Designing a minibinder against transcriptional regulator np20

A surface that mixes exposed hydrophobic groups with charged ones poses a double problem: a binder must cover the greasy patches while supplying partners for the polar groups it shields from water. The site considered here, on transcriptional regulator np20 from a Magnetococcales bacterium, sets tyrosines and methionines among several arginines. All structures and binding effects below are predicted by computation, and none is measured.

Target sequence, possibly one domain of the protein: MQTGFLPFQHDHDRCKAGILGKADAICRQKKVRLTPQRREVLAILSGSHRCLGAYDILGQMNGRTGRRLAPMAVYRSLEFLMDMGLVHRVGIRNAYFACTHPGHDQRPQFWICRHCDCVVETESYAIANLLPQVAQDIGFNLETVNVELVGVCSDCKGEHS

Starting binder, 63 residues: QLSRYRWMARQLRRDYQELKDKYGPEYADRRLAEDQQYNIDYFGRDPDERRELELFDYYLRQN

Computed backbone of the complex, before any changes:
Amino acid sequence: MQTGFLPFQHDHDRCKAGILGKADAICRQKKVRLTPQRREVLAILSGSHRCLGAYDILGQMNGRTGRRLAPMAVYRSLEFLMDMGLVHRVGIRNAYFACTHPGHDQRPQFWICRHCDCVVETESYAIANLLPQVAQDIGFNLETVNVELVGVCSDCKGEHS
Amino acid sequence: QLSRYRWMARQLRRDYQELKDKYGPEYADRRLAEDQQYNIDYFGRDPDERRELELFDYYLRQN
């Protein structure tokens, strides 16, 4: 059964390889180049169980290479990755998260712990189907959905009780 | 085309505000100035990349 945040944290290397492999395939299909810099940004995001801001990404790139990269380089890479559906912006944290199932259902939910910033991506059909039904009931033409849910994970809640 | 650079400038403003809130305005201003100089050095040989930097700076100065 799904255990939420803990098992997600323990599968970093496997998740990262899967995400990068799918990114290569999607970019090949669309006839665009996944440049080394774009790939590195995605690798940093996919190796993290937390959403990361642009300056966090920049810091990790600089720490690995010993070179200083500019923020514009990161923003250009993030824009490309979001256009390809490989990265999602988590607006309420001003941060970014690598899509764990790129090329699948477009209606994921992101569950964000406000204490540790860990993120779990789910694809609940119950939640995904409810929103179009409500939209239909009010006569609204639903085009895009972004579901971000903030709370406290069980680990963080236990520590504060 | 132009919306791209507006978007990037908006992200930098948000990130700058977070740096300022976390580390204070002196650090944030210094960091932004250093990053901008690195942008110039990093993109400086290619006229097209320099043009992109100029557009980014233009929208960064807008409010």

The binder has three helices. The first lies across target Y75 and reaches strand residues R89 and N94. The second meets target Y55 and the R68–A70 loop, and the third approaches target M72 and R76. Mutations always refer to the binder, and each design is built on and compared with the template, the best sequence so far.

1. D35N/F43W/E49A alters an aspartate that hydrogen-bonds to target Y55, pairs with R68 and touches P71, a phenylalanine against target M72 and R76, and a glutamate paired with R76. The design is predicted to bind much worse, and cannot be placed reliably on the target. Lost negative charge or the bulkier ring could be responsible.

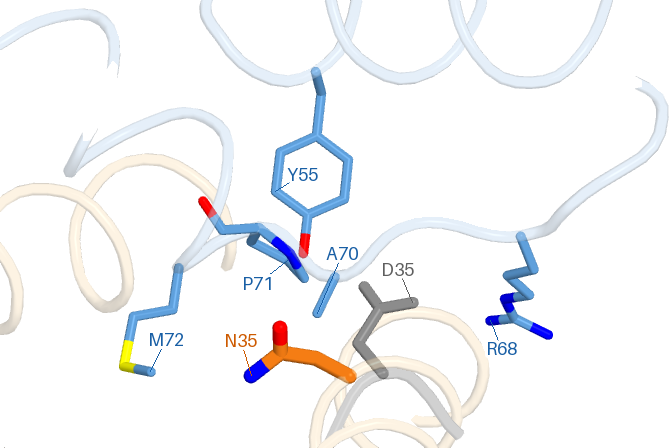
D35N, overlaid on the template's pose near target Y55, R68 and P71, with the old side chain gray, the new one orange and target residues blue. These views use one predicted model apiece and draw its polar contacts as dashes; the text goes by what most predictions agree on, which may be fewer bonds.

2. E18R/E49Q/F56I replaces a hydrogen-bond partner of target N94, the glutamate paired with target R76, and a ring against target M72. The combination is predicted to impair binding, and its pose is uncertain. Added positive charge may suit this arginine-rich site poorly, although no mutation is isolated.

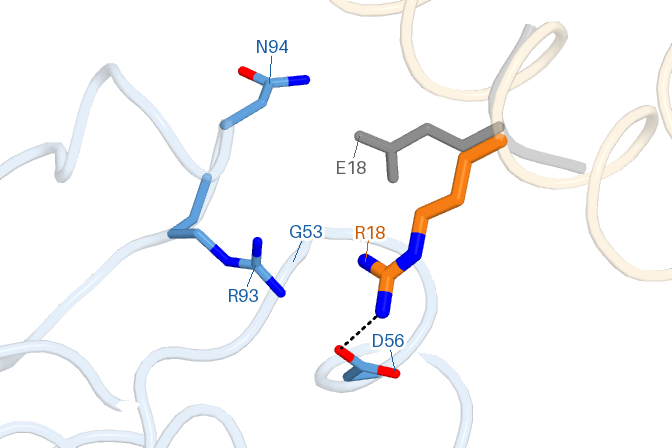
E18R near target R93 and N94.

3. In D15I/E34D, the original D15 touches target Y55 and hydrogen-bonds to Y75 and N94, while E34 forms a salt bridge with target R68. The pair is predicted to be strongly deleterious, leaving no dependable pose. Isoleucine cannot reproduce the aspartate's hydrogen bonds, a plausible cause, though the shorter acid at 34 may contribute.

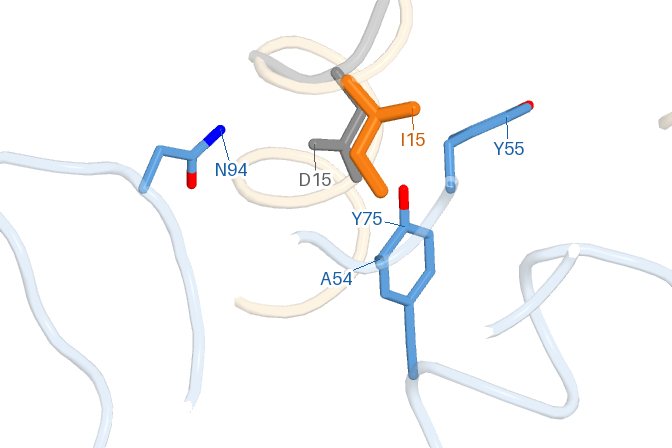
D15I, overlaid on the template's pose near target Y55, Y75 and N94.

4. E34Q removes the charge from the helix 2 glutamate paired with target R68. It is predicted to be neutral and is not retained. The glutamine only grazes R68, and the salt bridges from binder D35 to target R68 and binder E49 to target R76 also disappear, suggesting that these pairings contribute little.

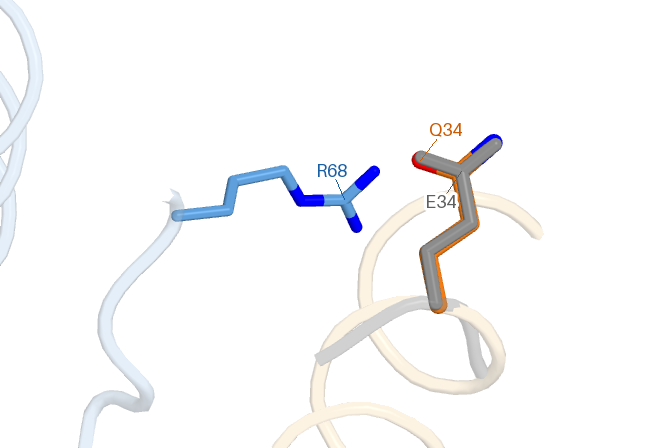
E34Q beside target R68.

5. L12V/D35E shortens a leucine resting on target Y75 and lengthens the aspartate that meets target Y55, R68 and P71. The design is predicted to bind far worse, with no trustworthy placement. Since charge is conserved, the likely problem is geometric: valine may fall short, or glutamate may overshoot its partners.

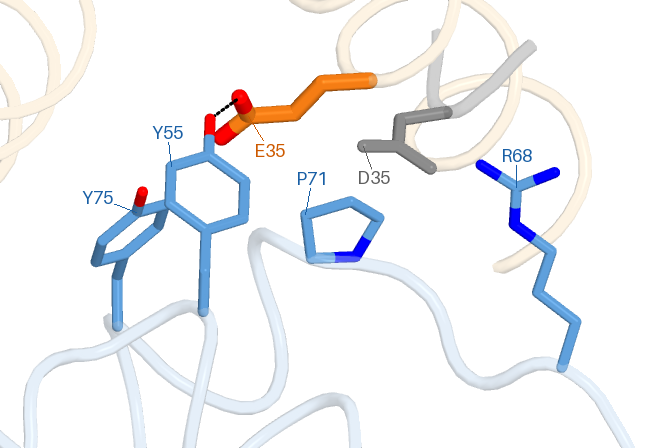
D35E among target Y55, R68, P71 and Y75.

6. R31L replaces an arginine that lies against target Y55, close to the like charge of R68. The mutation is predicted to impair binding. Leucine still touches Y55, while binder E34 and E49 lose their salt bridges. Similar losses are tolerated in design 4, so the contacts do not readily explain this result.

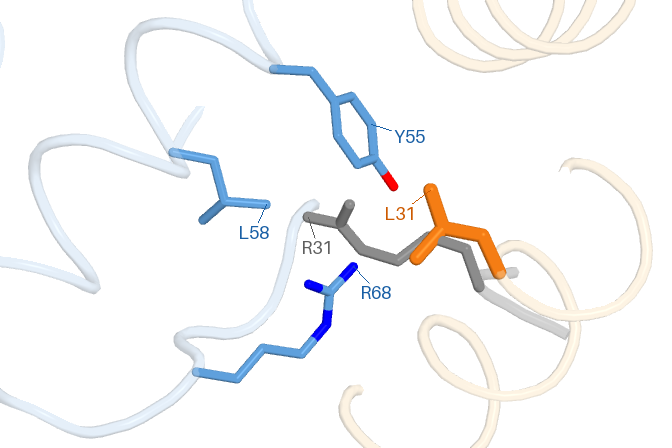
R31L near target Y55, L58 and R68.

7. L12I/D15A changes the leucine on target Y75 and the aspartate hydrogen-bonded to target Y75 and N94. Together they are predicted to impair binding severely, and the pose is unresolved. As in design 3, position 15 can no longer accept side-chain hydrogen bonds, but β-branching at 12, which helices disfavor, is another possible cause.

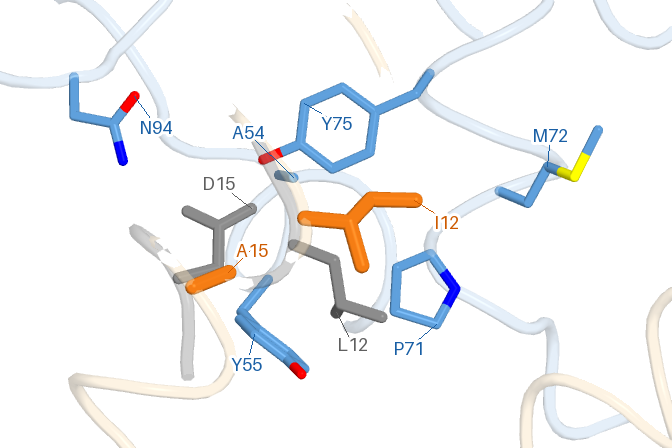
D15A and L12I near target Y55, M72, Y75 and N94.

8. L19I exchanges a helix 1 leucine touching target Y55 for its isomer. Binding is predicted to be essentially unchanged, and the template stands. Isoleucine keeps the contact, suggesting that either shape serves here, and the salt bridge from binder E34 to target R68 again lapses without evident cost.

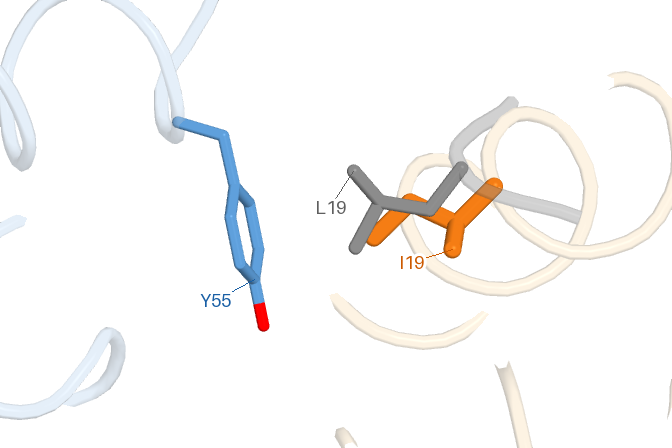
L19I beside target Y55.

9. F43M substitutes a flexible chain for the ring against target M72 and R76. It is predicted to be neutral, so F43 stays. Methionine touches only M72. Elsewhere, binder R14 gains contact with target R89, while binder E18, E34 and Y42 loosen from their partners. A hydrophobic contact with M72 may be sufficient at this position.

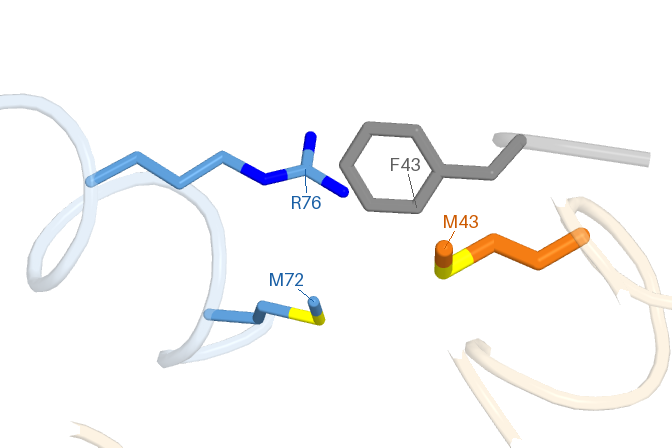
F43M beside target M72 and R76.

10. Q11Y replaces a helix 1 glutamine that lies against target Y75 and hydrogen-bonds to R89. This single mutation is predicted to be highly deleterious, and no credible pose emerges. A large, rigid ring probably cannot fit where the slender amide reaches between the target's helix and strands.

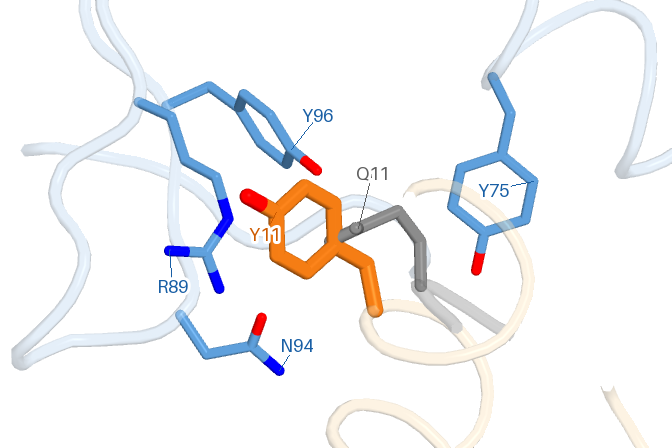
Q11Y among target Y75, R89, N94 and Y96.

11. L12V/L53N alters leucines that contact target Y75 and M72, respectively. The design is predicted to bind much worse, and its placement is unreliable. Both mutations reduce hydrophobic surface, which may weaken the interface or the binder's own core. Valine at 12 recurs from design 5, again with a second mutation.

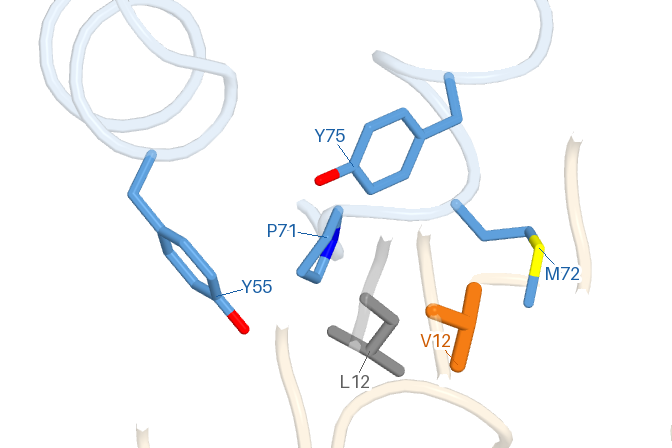
L12V near target Y55, P71, M72 and Y75.

12. Y38H changes a helix 2 tyrosine that hydrogen-bonds to the backbone of target R68 and lies along R68, L69 and A70. It is predicted to improve binding and becomes the template. Histidine preserves these contacts, although binder E34 and D35 lose their salt bridges to R68. The smaller ring may fit the loop more comfortably, but the contacts alone do not explain the gain.

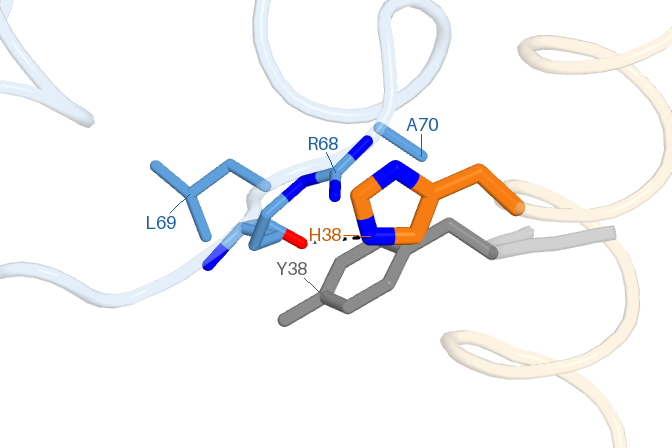
Y38H against target R68, L69 and A70.

13. R4K/W7F/L12F modifies helix 1, where R4 pairs with target E79, W7 covers target Y75, E79 and M82, and L12 touches target Y55 and Y75. The set is predicted to be beneficial and is carried forward. K4 lies against target R76 and E79 without the salt bridge, F7 meets target L78, E79, M82 and Y96, and F12 retains Y75. Binder Q11 gains a hydrogen bond to target N94 and contact with Y96, while binder N39 leaves target A70. The helix may seat better, though credit cannot be divided.

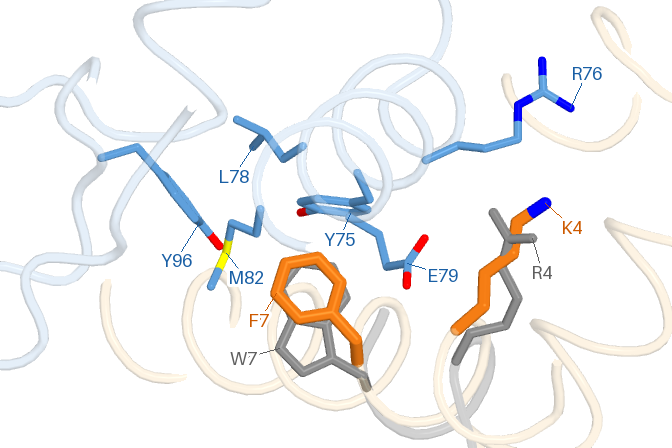
W7F and R4K near target Y75, R76, L78, E79, M82 and Y96.

14. R14L/H38E replaces an arginine touching target N94 and the like-charged R89, along with the histidine hydrogen-bonded to the target's R68 backbone. The design is predicted to bind worse. L14 scarcely reaches its neighbors, and binder F7 loses target L78. E38 gains a salt bridge to R68 but forfeits the backbone hydrogen bond, which may be the more valuable interaction.

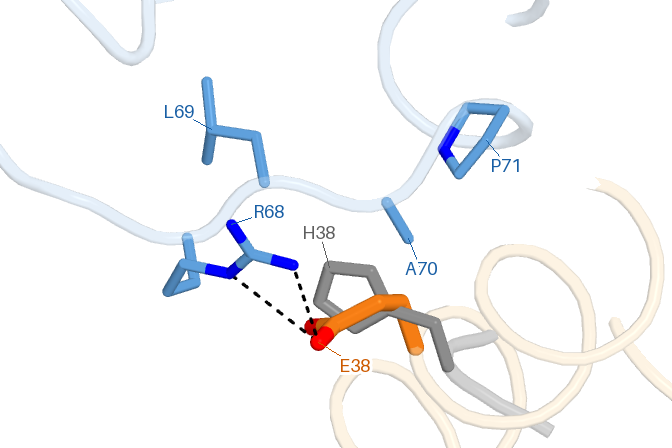
H38E beside target R68, L69, A70 and P71.

15. R45S/L55R alters a loop residue and a helix 3 residue, neither in steady contact with the target. The pair is predicted to be neutral and is not adopted. The new side chains also stay clear of the target, which probably explains the result. Binder L19 gains contact with target Y55, and binder E52 loses its salt bridge to target R76.

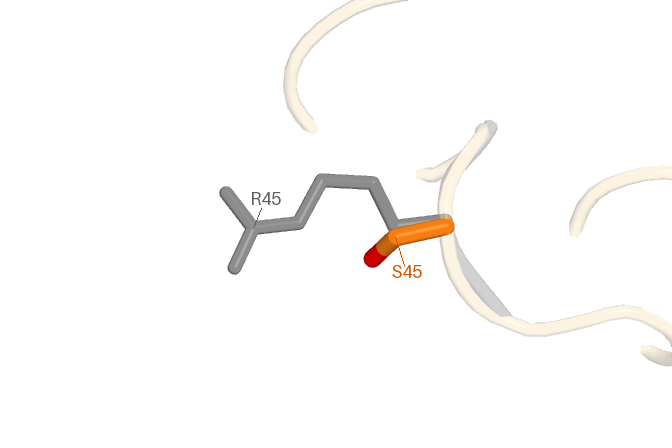
R45S, with no target residue close enough to draw.

16. R14L/E34R removes the arginine beside target R89 and N94 and reverses the charge of E34, which has no steady partner in this template. Binding is predicted to stay about the same, and the template is unchanged. L14 makes only marginal contact and R34 no lasting one. Binder Q11 gains contact with target R89 but loses its bond to N94, and binder F7 leaves target L78 and Y96. The tolerance of R14L here points toward H38E as the liability in design 14.

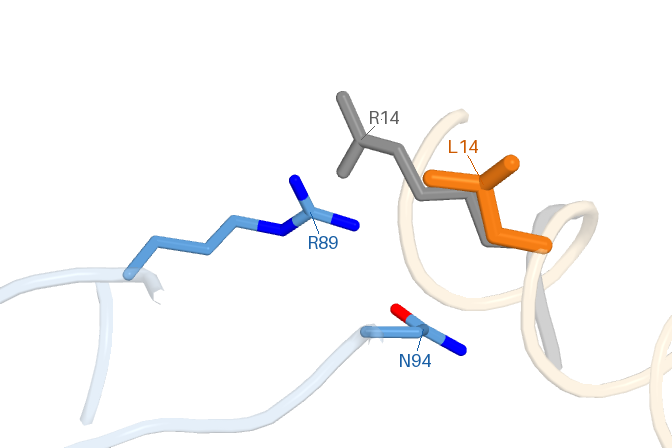
R14L near target R89 and N94.

17. R14L/L32F combines the same replacement beside target R89 and N94 with a change at a helix 2 leucine that has no steady target contact. The design is predicted to bind better and becomes the template. L14 rests against N94, and binder F12 gains target P71 as F7 loses target L78. F32 stays off the interface and may act through the binder's own packing. Relief of charge repulsion may help, but R14L brings no net gain in its other pairings.

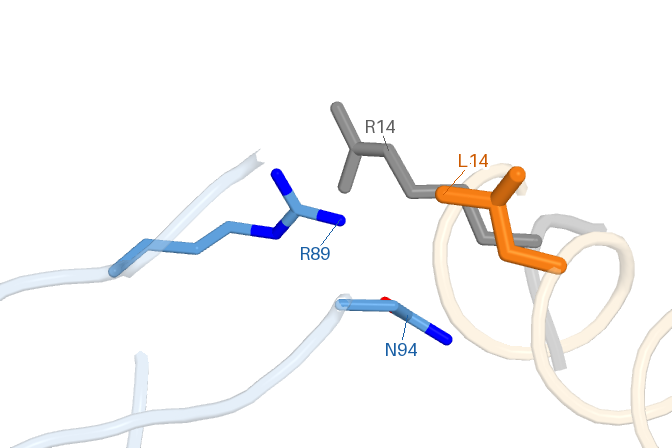
R14L alongside target R89 and N94.

18. H38A/R45G/E49A trims the histidine bonded to the target's R68–A70 loop, a loop arginine without steady target contact, and the glutamate paired with target R76. The combination is predicted to be strongly deleterious. A38 touches only A70, and neither G45 nor A49 engages the target. Binder E34 gains a hydrogen bond involving the backbone at target R68, and binder Y42 meets target A73, evidently without compensating. Losing the histidine's grip is a likely cause, although the other mutations may share responsibility.

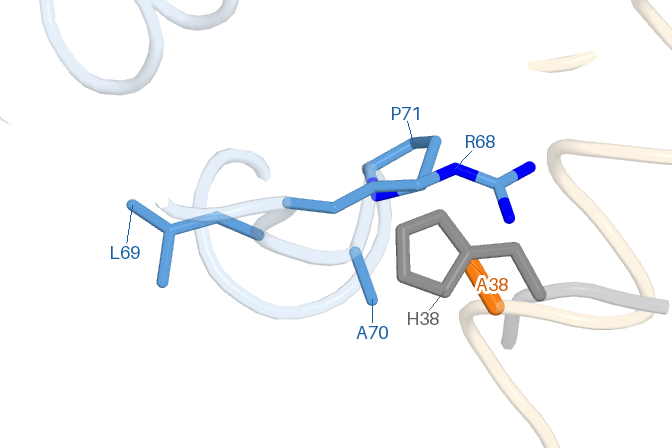
H38A beside target R68, L69, A70 and P71.

The best overall is design 17, which carries R4K/W7F/L12F/R14L/L32F/Y38H. It is predicted to bind far better than the starting sequence, with a confidently modelled interface.

Final sequence: QLSKYRFMARQFRLDYQELKDKYGPEYADRRFAEDQQHNIDYFGRDPDERRELELFDYYLRQN

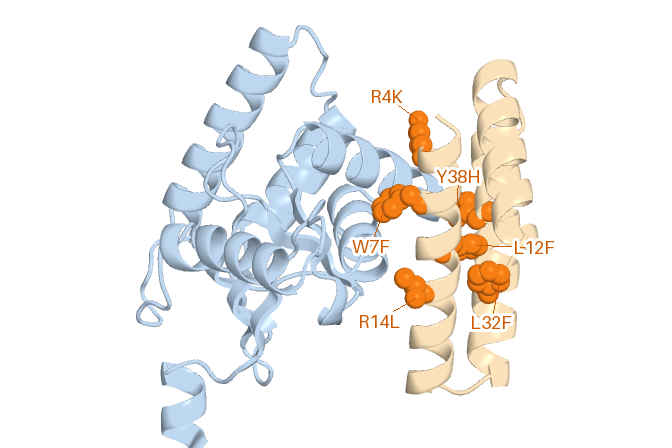
The final complex, with the target pale blue, the binder pale orange and side chains that differ from the start as orange spheres.

The predictions favor a hydrophobic face on the binder with closely fitted polar groups. Binder F7, M8 and F12 cover the target's helical surface from P71 to M82, while binder F43 and F56 meet target M72, with methionine tolerated at 43. Binder Q11 supplies a slim amide for target R89 and Y96, and D15 and D35 supply short acids that hydrogen-bond to target Y75 and N94, and to target Y55, respectively. Position 38 favors a ring that hydrogen-bonds to the target's R68 backbone, with histidine preferred to tyrosine. Arginine is preferred to leucine at 31, beside target Y55.

The clearest substitution to avoid is tyrosine at 11. The predictions also disfavor β-branched residues at 12, nonpolar residues at 15, replacement of D35, and alanine or glutamate at 38, although each appears only alongside other mutations. Binder E49 and E52 offer acids to target R76, and every design replacing E49 is predicted to bind worse. Individual salt bridges nevertheless come and go with little computed effect, so the predictions favor preserving close packing and hydrogen bonds over adding charge pairs.